Client: The target is a Cro/CI family transcriptional regulator from Acidithiobacillus: MDIRTYAIKHGGFPRIAEILGFNAEFLRQVAKGRRRVSAENAVRIELLTQGTVTRAELRPDIFHPRSPIQGDTSSQTPAAGRESA

My starting nanobody, numbered sequentially along the chain, is: QVQLQESGGGLVQAGGSLRLSCAASGRTLIILFTGWFRQAPGKEREFVATINWNGSSIYYTDSVKGRFTISRDNAKNTVYLQMNSLKPDDTAVYYCAAITPVPRDIRSEEEYNYWGQGTQVTVSS

Predicted complex (target, then binder):
């Protein structure tokens, strides 16, 4: 979930900024793509939002989203192990 | 899992001071708020004060404003409640409590996920 949608669901930027310990205008600028949180704070926000706003959403230049296993189980062929038997 | 340990309670004369400590330990969870509740004999547990993880947001119940100060030391993972100008009405068991999810009502005890065992504060007149 992006930070803007999270803010709307949780009472707006002033409220989530107060709760999470950030400046409301800074978070608005982050949502607009004009500012970025530090890598440390991206991890912290992910933890504080219980994974709802992820570090990869906040800092895609540093953190890559996990590739979803979309049918990956069906396309996932384990490499045959080499066994000397 | 977060474990909370209170200390600093005791017996004090009216007008005196005490400082309570709440040390957090255990596996790493980011604690959003750490606060204090108190329960006097025969009364419901009531909110006293709370502070967020970086100290930027602090809340007090009205009856302690100007007398109690909540603070934190992140290097020690400890939250303090400095209680000055104590009154017999402040006599209670004081509980440290912590919230991890974003709360709807920061003053409501139902929002707090982790609790200490309590420390007795007795204010004699």
């Amino acid at each position: 979930m992006d930070i803007r949608t999270y803010a709307i669901k949780h009472g707006g930027f002033p409220r989530i900024a107060e709760i999470l310990g950030f400046n409301a205008e800074f978070l608005r600028q982050v949502a607009k793509g004009r500012r970025r949180v530090s890598a440390e704070n991206a991890v912290r926000i992910e933890l504080l939002t219980q994974g709802t706003v992820t570090r990869a959403e906040l800092r895609p230049d540093i953190f890559h989203p996990r590739s979803p296993i979309q049918g990956d189980t069906s396309s996932q062929t384990p490499a045959a192990g080499r066994e000397s038997a | 899992q977060v474990q909370l340990q209170e200390s600093g309670g005791g017996l004090v004369q009216a007008g005196g001071s005490l400082r309570l400590s709440c040390a957090a330990s255990g596996r790493t969870l980011i604690i959003l708020f750490t606060g204090w509740f108190r329960q006097a004999p025969g009364k419901e547990r009531e909110f006293v004060a709370t502070i967020n993880w970086n100290g930027s947001s602090i809340y007090y119940t009205d009856s302690v404003k100007g007398r109690f100060t909540i603070s934190r030391d992140n290097a020690k993972n400890t939250v303090y409640l400095q209680m000055n100008s104590l009154k017999p009405d402040d006599t209670a068991v004081y509980y440290c409590a912590a919230i991890t999810p974003v709360p709807r009502d920061i003053r409501s005890e139902e929002e707090y996920n982790y609790w200490g065992q309590g420390t007795q504060v007795t204010v004699s007149s």

Consultant: Every structure and change in binding here is predicted, not measured.

Client: Should I prioritize L32T+N52G when choosing binders to make?

Consultant: No, predicted binding falls. L32 in CDR1 rests against the target's I19 and L48, and N52 in CDR2 hydrogen-bonds to the target's E18 backbone. The variant has no reliable pose, but threonine plausibly offers too little hydrophobic surface, and glycine has no side chain for that bond.

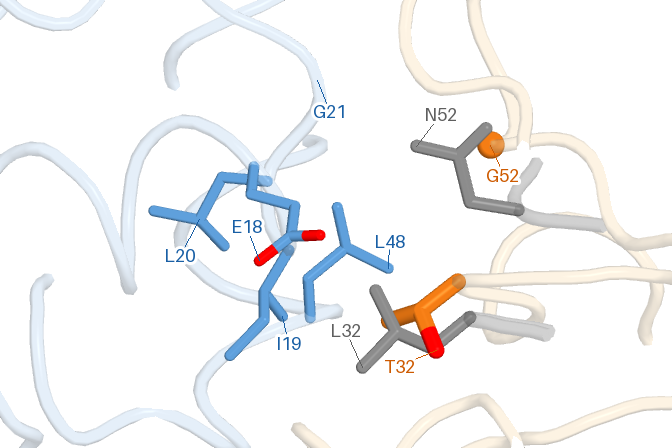
L32T+N52G near target E18, I19 and L48, with old side chains gray, new ones orange and target residues blue. Throughout, dashed lines are the polar contacts of just the one model drawn; some don't hold up in repeat predictions, and the text doesn't count them.

Client: Any binding penalty from P101S?

Consultant: None; it's a predicted bonus. Proline in CDR3 only grazes the target's Q50, whereas serine hydrogen-bonds to it, as does the neighboring T100 backbone. The binder's W53 also gains contact with target L20. A polar, more flexible residue seems to suit this spot, and P101S enters the parent sequence.

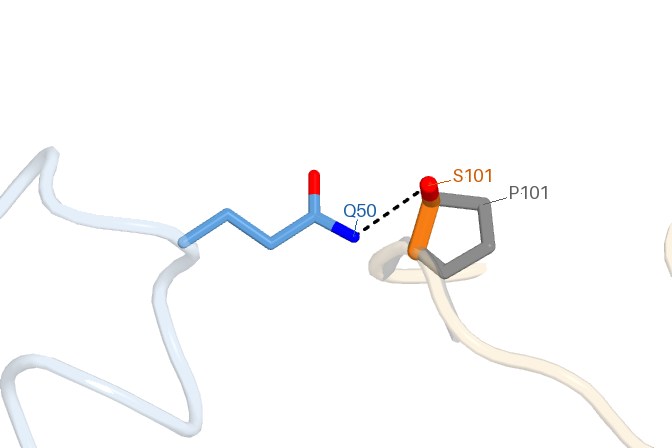
P101S beside target Q50, with the old binder overlaid on the new pose.

Client: How does L32A+R104P compare with the parent sequence in affinity?

Consultant: It falls short in the prediction, with no dependable pose. Alanine probably cannot reach target I19 and L48 as leucine does. Proline may also distort CDR3, where R104's backbone bonds to target R15.

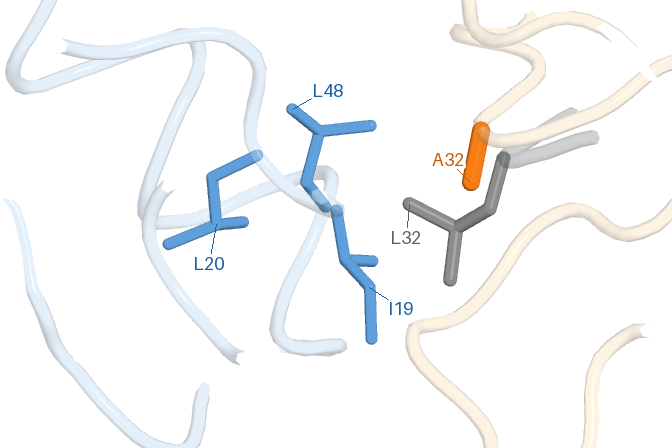
L32A near target I19, L20 and L48.

Client: Does W53Y+S57Y make this a weaker binder?

Consultant: Yes, far weaker by prediction, and the pose is uncertain. In CDR2, W53 bonds to the target's L20 backbone and lies against L20, R44 and L48, while S57 touches target E18 and bonds to its backbone. Tyrosine may be a poor match for tryptophan's broad ring, too bulky for serine's place, or both.

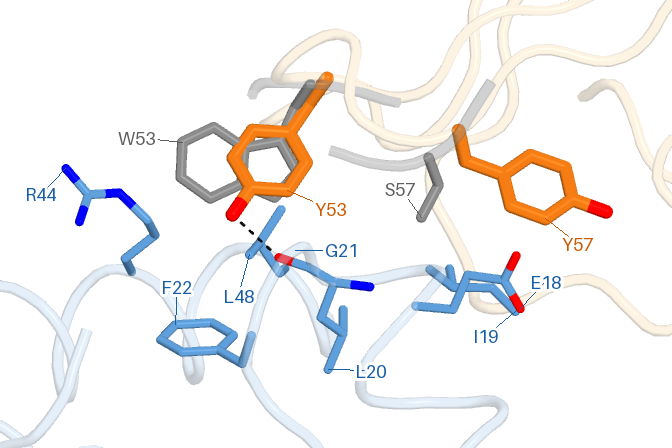
W53Y+S57Y near target E18, L20, R44 and L48.

Client: How should T28A+P103A rank against the parent sequence?

Consultant: Far below it in predicted binding, with no settled pose. T28 in CDR1 has no consistent target contact, but P103 sits against target I19 and bonds through its backbone to target R15. That makes losing the rigid proline the likelier cause, though it isn't isolated.

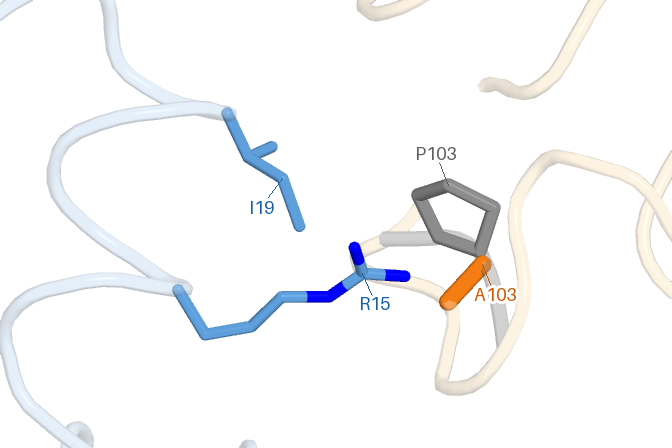
P103A near target R15 and I19.

Client: Is F33R+D105Y one to prioritize?

Consultant: No, predicted binding drops sharply, and no trustworthy pose emerges. F33 in CDR1 covers the target's I19, so arginine would put a charge against a hydrophobic side chain. D105 in CDR3 only brushes target R15, though removing its negative charge could also matter.

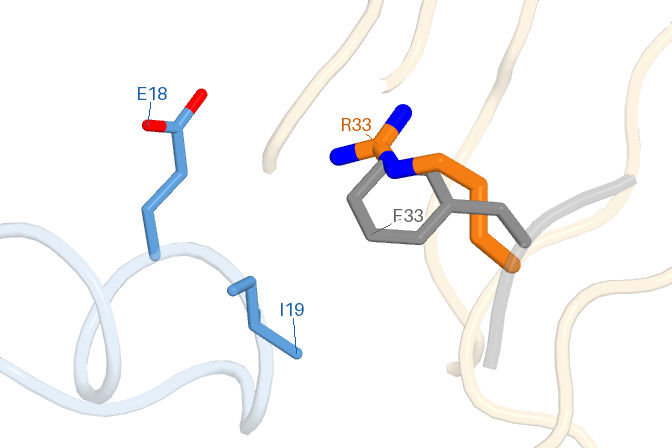
F33R near target E18 and I19.

Client: Does R27H+N54L carry a binding penalty?

Consultant: Yes, a large predicted one, without a reliable pose. R27 in CDR1 makes no lasting target contact. N54 in CDR2 nestles against the target's G21 and hydrogen-bonds to its backbone, which leucine's side chain cannot do, so I suspect that loss.

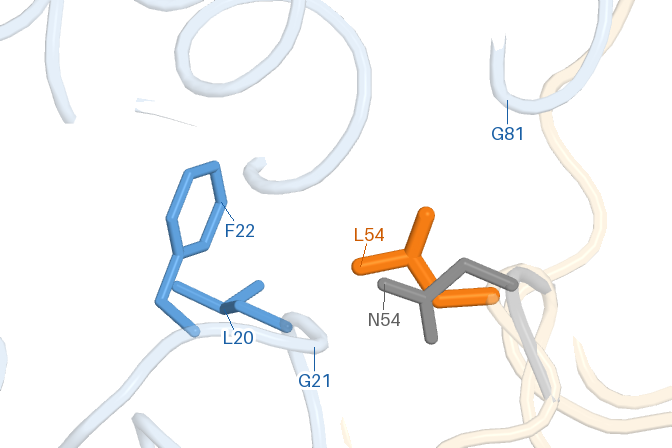
N54L near target L20, G21 and F22, with the variant overlaid on the earlier design's pose.

Client: How does the affinity of S101P+R104P compare with the parent sequence's?

Consultant: It is predicted to fall far short, and its placement is unresolved. Restoring proline at 101 removes the hydroxyl available to target Q50. A further proline at 104, where the backbone bonds to target R15, may overconstrain CDR3.

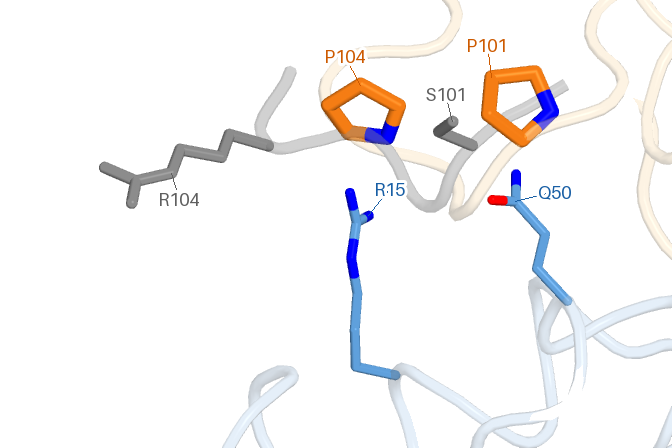
S101P+R104P near target R15 and Q50.

Client: Does I30R+T100I weaken binding?

Consultant: No, it is predicted to be far stronger, and both substitutions join the parent sequence. I30 in CDR1 lies against target L47 and L48, whereas arginine only skims them and D72. I100 keeps threonine's backbone bond to target Q50. The binder's L29 gains contact with target L47, while R104 loses its bond to target R15. These contacts don't explain so large a gain, and neither substitution can be credited alone.

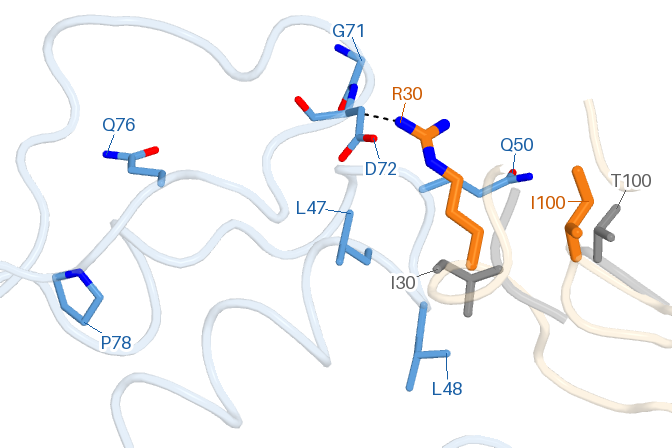
I30R+T100I near target L47, L48, Q50 and D72.

Client: Where does R30Y+L32N rank against the parent sequence?

Consultant: Far below, as predicted. Tyrosine makes fuller contact with target L47 than arginine does, but N32 keeps only target L48 and loses I19. In CDR3, S101 loses its bond to target Q50 and V102 shifts from target H10 to I19, although R104 regains its bond to R15. As with threonine and alanine, position 32 seems to miss leucine's hydrophobic reach.

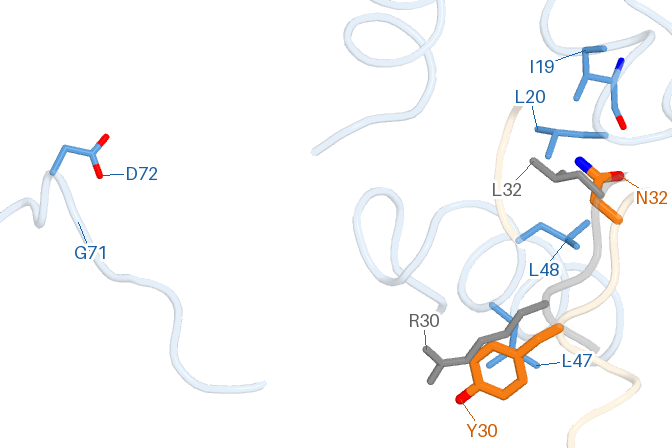
R30Y+L32N near target I19, L47 and L48.

Client: Should P103T+R104P be a priority?

Consultant: No, modelled binding falls steeply. T103 keeps the backbone bond to target R15 but loses proline's contact with target I19. P104 gains a backbone bond to R15, which arginine only grazes, and the binder's V102 picks up I19. Those gains apparently cannot offset the lost packing or altered loop shape.

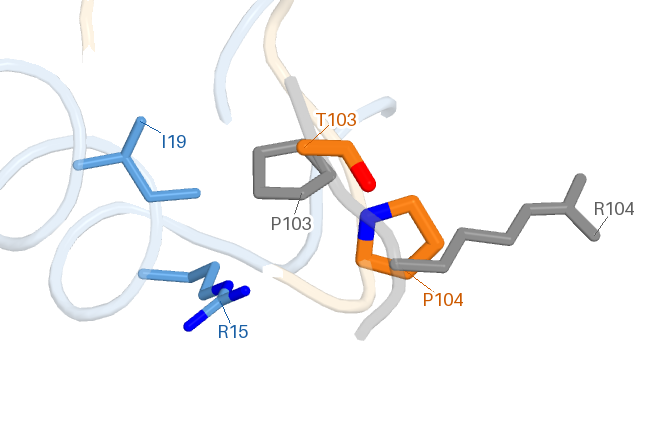
P103T+R104P near target R15 and I19.

Client: Any penalty from W53F+N54Y?

Consultant: Yes, a heavy one in the prediction, with no dependable pose. Phenylalanine lacks the ring NH that tryptophan can offer the target's L20 backbone, and has less surface for R44 and L48. Tyrosine is probably too long to reproduce N54's bond to the target's G21 backbone.

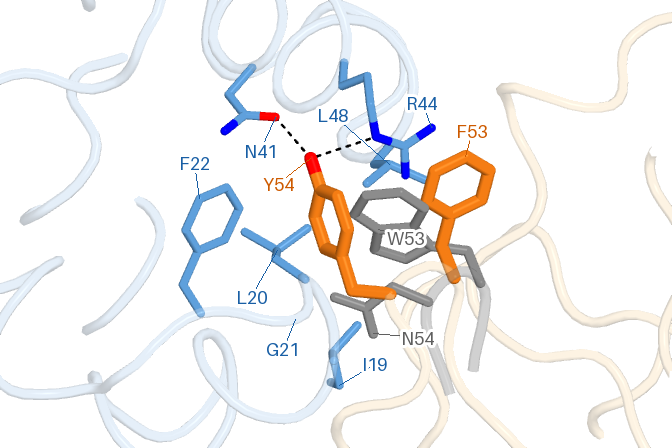
W53F+N54Y near target L20, G21, R44 and L48.

Client: How does L29I+F33Y compare with the parent sequence?

Consultant: Its predicted affinity falls far short. Both CDR1 positions keep their partners, 29 against target L47 and 33 against target I19. The binder's S57 trades its bond to the target's E18 backbone for side-chain bonding and contact. The contacts don't clearly explain such a large loss.

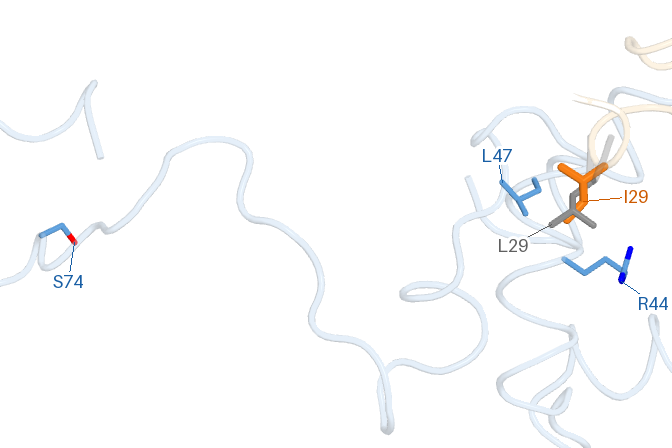
L29I near target R44 and L47.

Client: Does S56A+V102A make a weaker binder?

Consultant: Yes, predicted binding is weaker. A56 in CDR2 settles against target G21, where serine only brushes G21 and E18. A102 still meets target H10, with less bulk than valine. The binder's L29 gains contact and a backbone bond with target R44, and Y59 leans on target E18, but N52 loses its bond to E18's backbone. That loss or the smaller residue at 102 may be responsible.

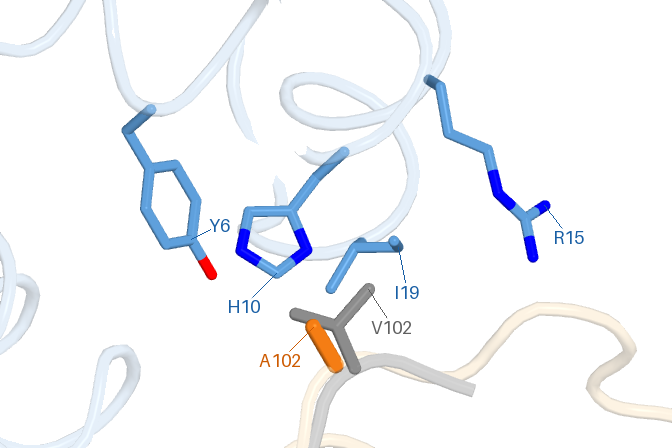
V102A near target Y6, H10, R15 and I19.

Client: How should I rank L29D+V102F against the parent sequence?

Consultant: Far above it in predicted binding, and both substitutions are carried forward. Aspartate keeps leucine's contact with target L47. Where valine reaches only target H10, phenylalanine fits among Y6, H10, R15, I16 and I19. Filling this helical pocket with an aromatic ring is the likely explanation, though D29 may contribute.

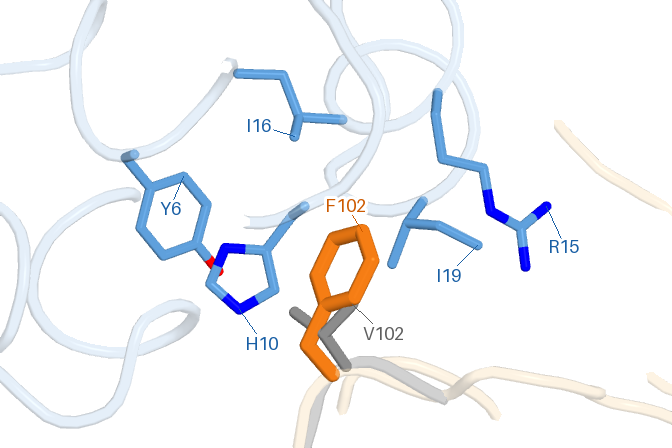
V102F among target Y6, H10, R15, I16 and I19.

Client: Should I prioritize N54T+F102L?

Consultant: No, predicted binding falls a long way. T54 touches target G21 but loses asparagine's backbone bond there. L102 keeps target H10 and I19 while giving up Y6, R15 and I16, suggesting it underfills the pocket. New backbone bonds from the binder's D29 and I100 to target R44 and Q50 don't compensate.

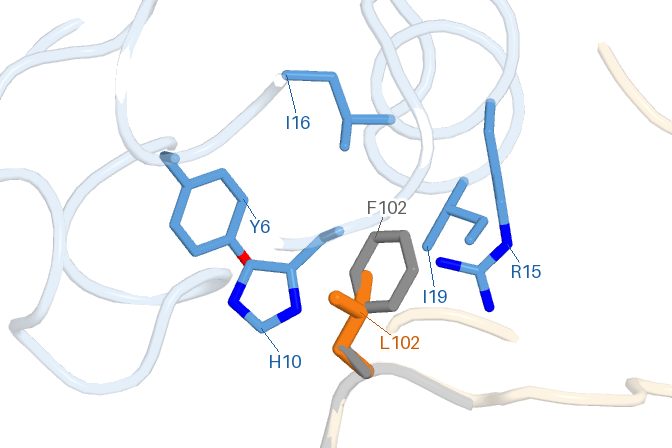
F102L among target Y6, H10, R15, I16 and I19.

Client: Is there a binding penalty from R30P+Y59W?

Consultant: Yes, a predicted penalty. P30 rests on target L47, which arginine only skims, but the binder's D29 loses its contact there. W59 in CDR2 lies against target E18 without tyrosine's hydrogen bond, suggesting the hydroxyl suits that acidic side chain better.

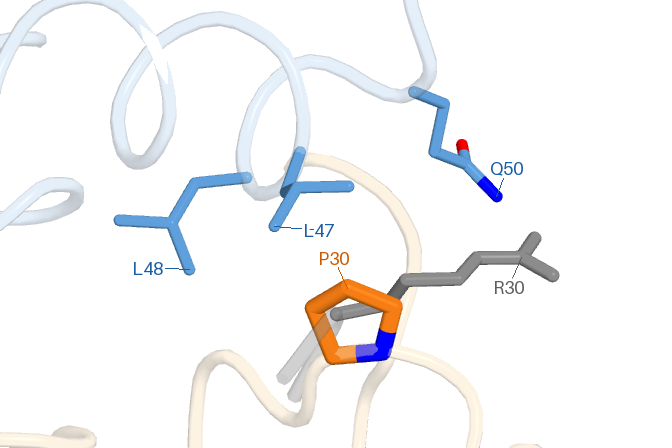
R30P near target L47, L48 and Q50.

Client: Which design is best overall?

Consultant: The one carrying L29D+I30R+T100I+P101S+V102F. It has a confidently modelled interface and far better predicted binding than the start: QVQLQESGGGLVQAGGSLRLSCAASGRTDRILFTGWFRQAPGKEREFVATINWNGSSIYYTDSVKGRFTISRDNAKNTVYLQMNSLKPDDTAVYYCAAIISFPRDIRSEEEYNYWGQGTQVTVSS

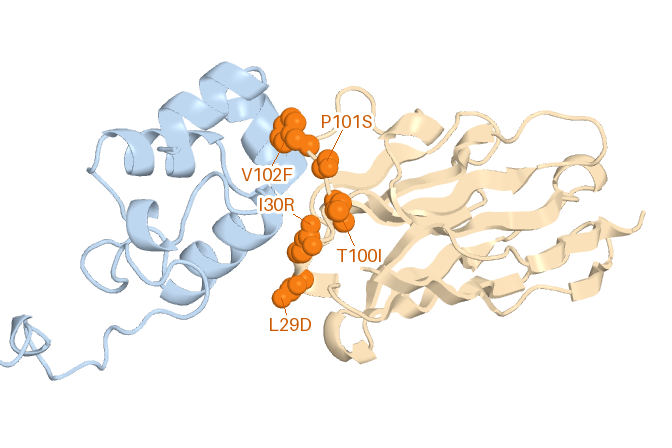
The final complex, with the target pale blue, the binder pale orange and side chains that differ from the start as orange spheres.

Client: What does this target want from a binder?

Consultant: The predictions favor hydrophobic coverage of its helices: binder L32, F33 and P103 around target I19, L32 and W53 against target L48, and aromatic F102 in the pocket by target Y6 and H10.

They also favor well-placed hydrogen bonds. Binder N52, S57, W53 and N54 address the target backbone at E18, L20 and G21. Y59 offers a hydroxyl to target E18, S101 does so to Q50, and P103's backbone meets R15. D29, R30 and I100 are worth keeping, though their individual roles are unclear.

The predictions argue against smaller or polar residues at 32, shrinking 102, proline at 101 or 104, and replacing F33, W53, N54 or P103. Only P101S is isolated, so the other preferences are inferences from paired substitutions.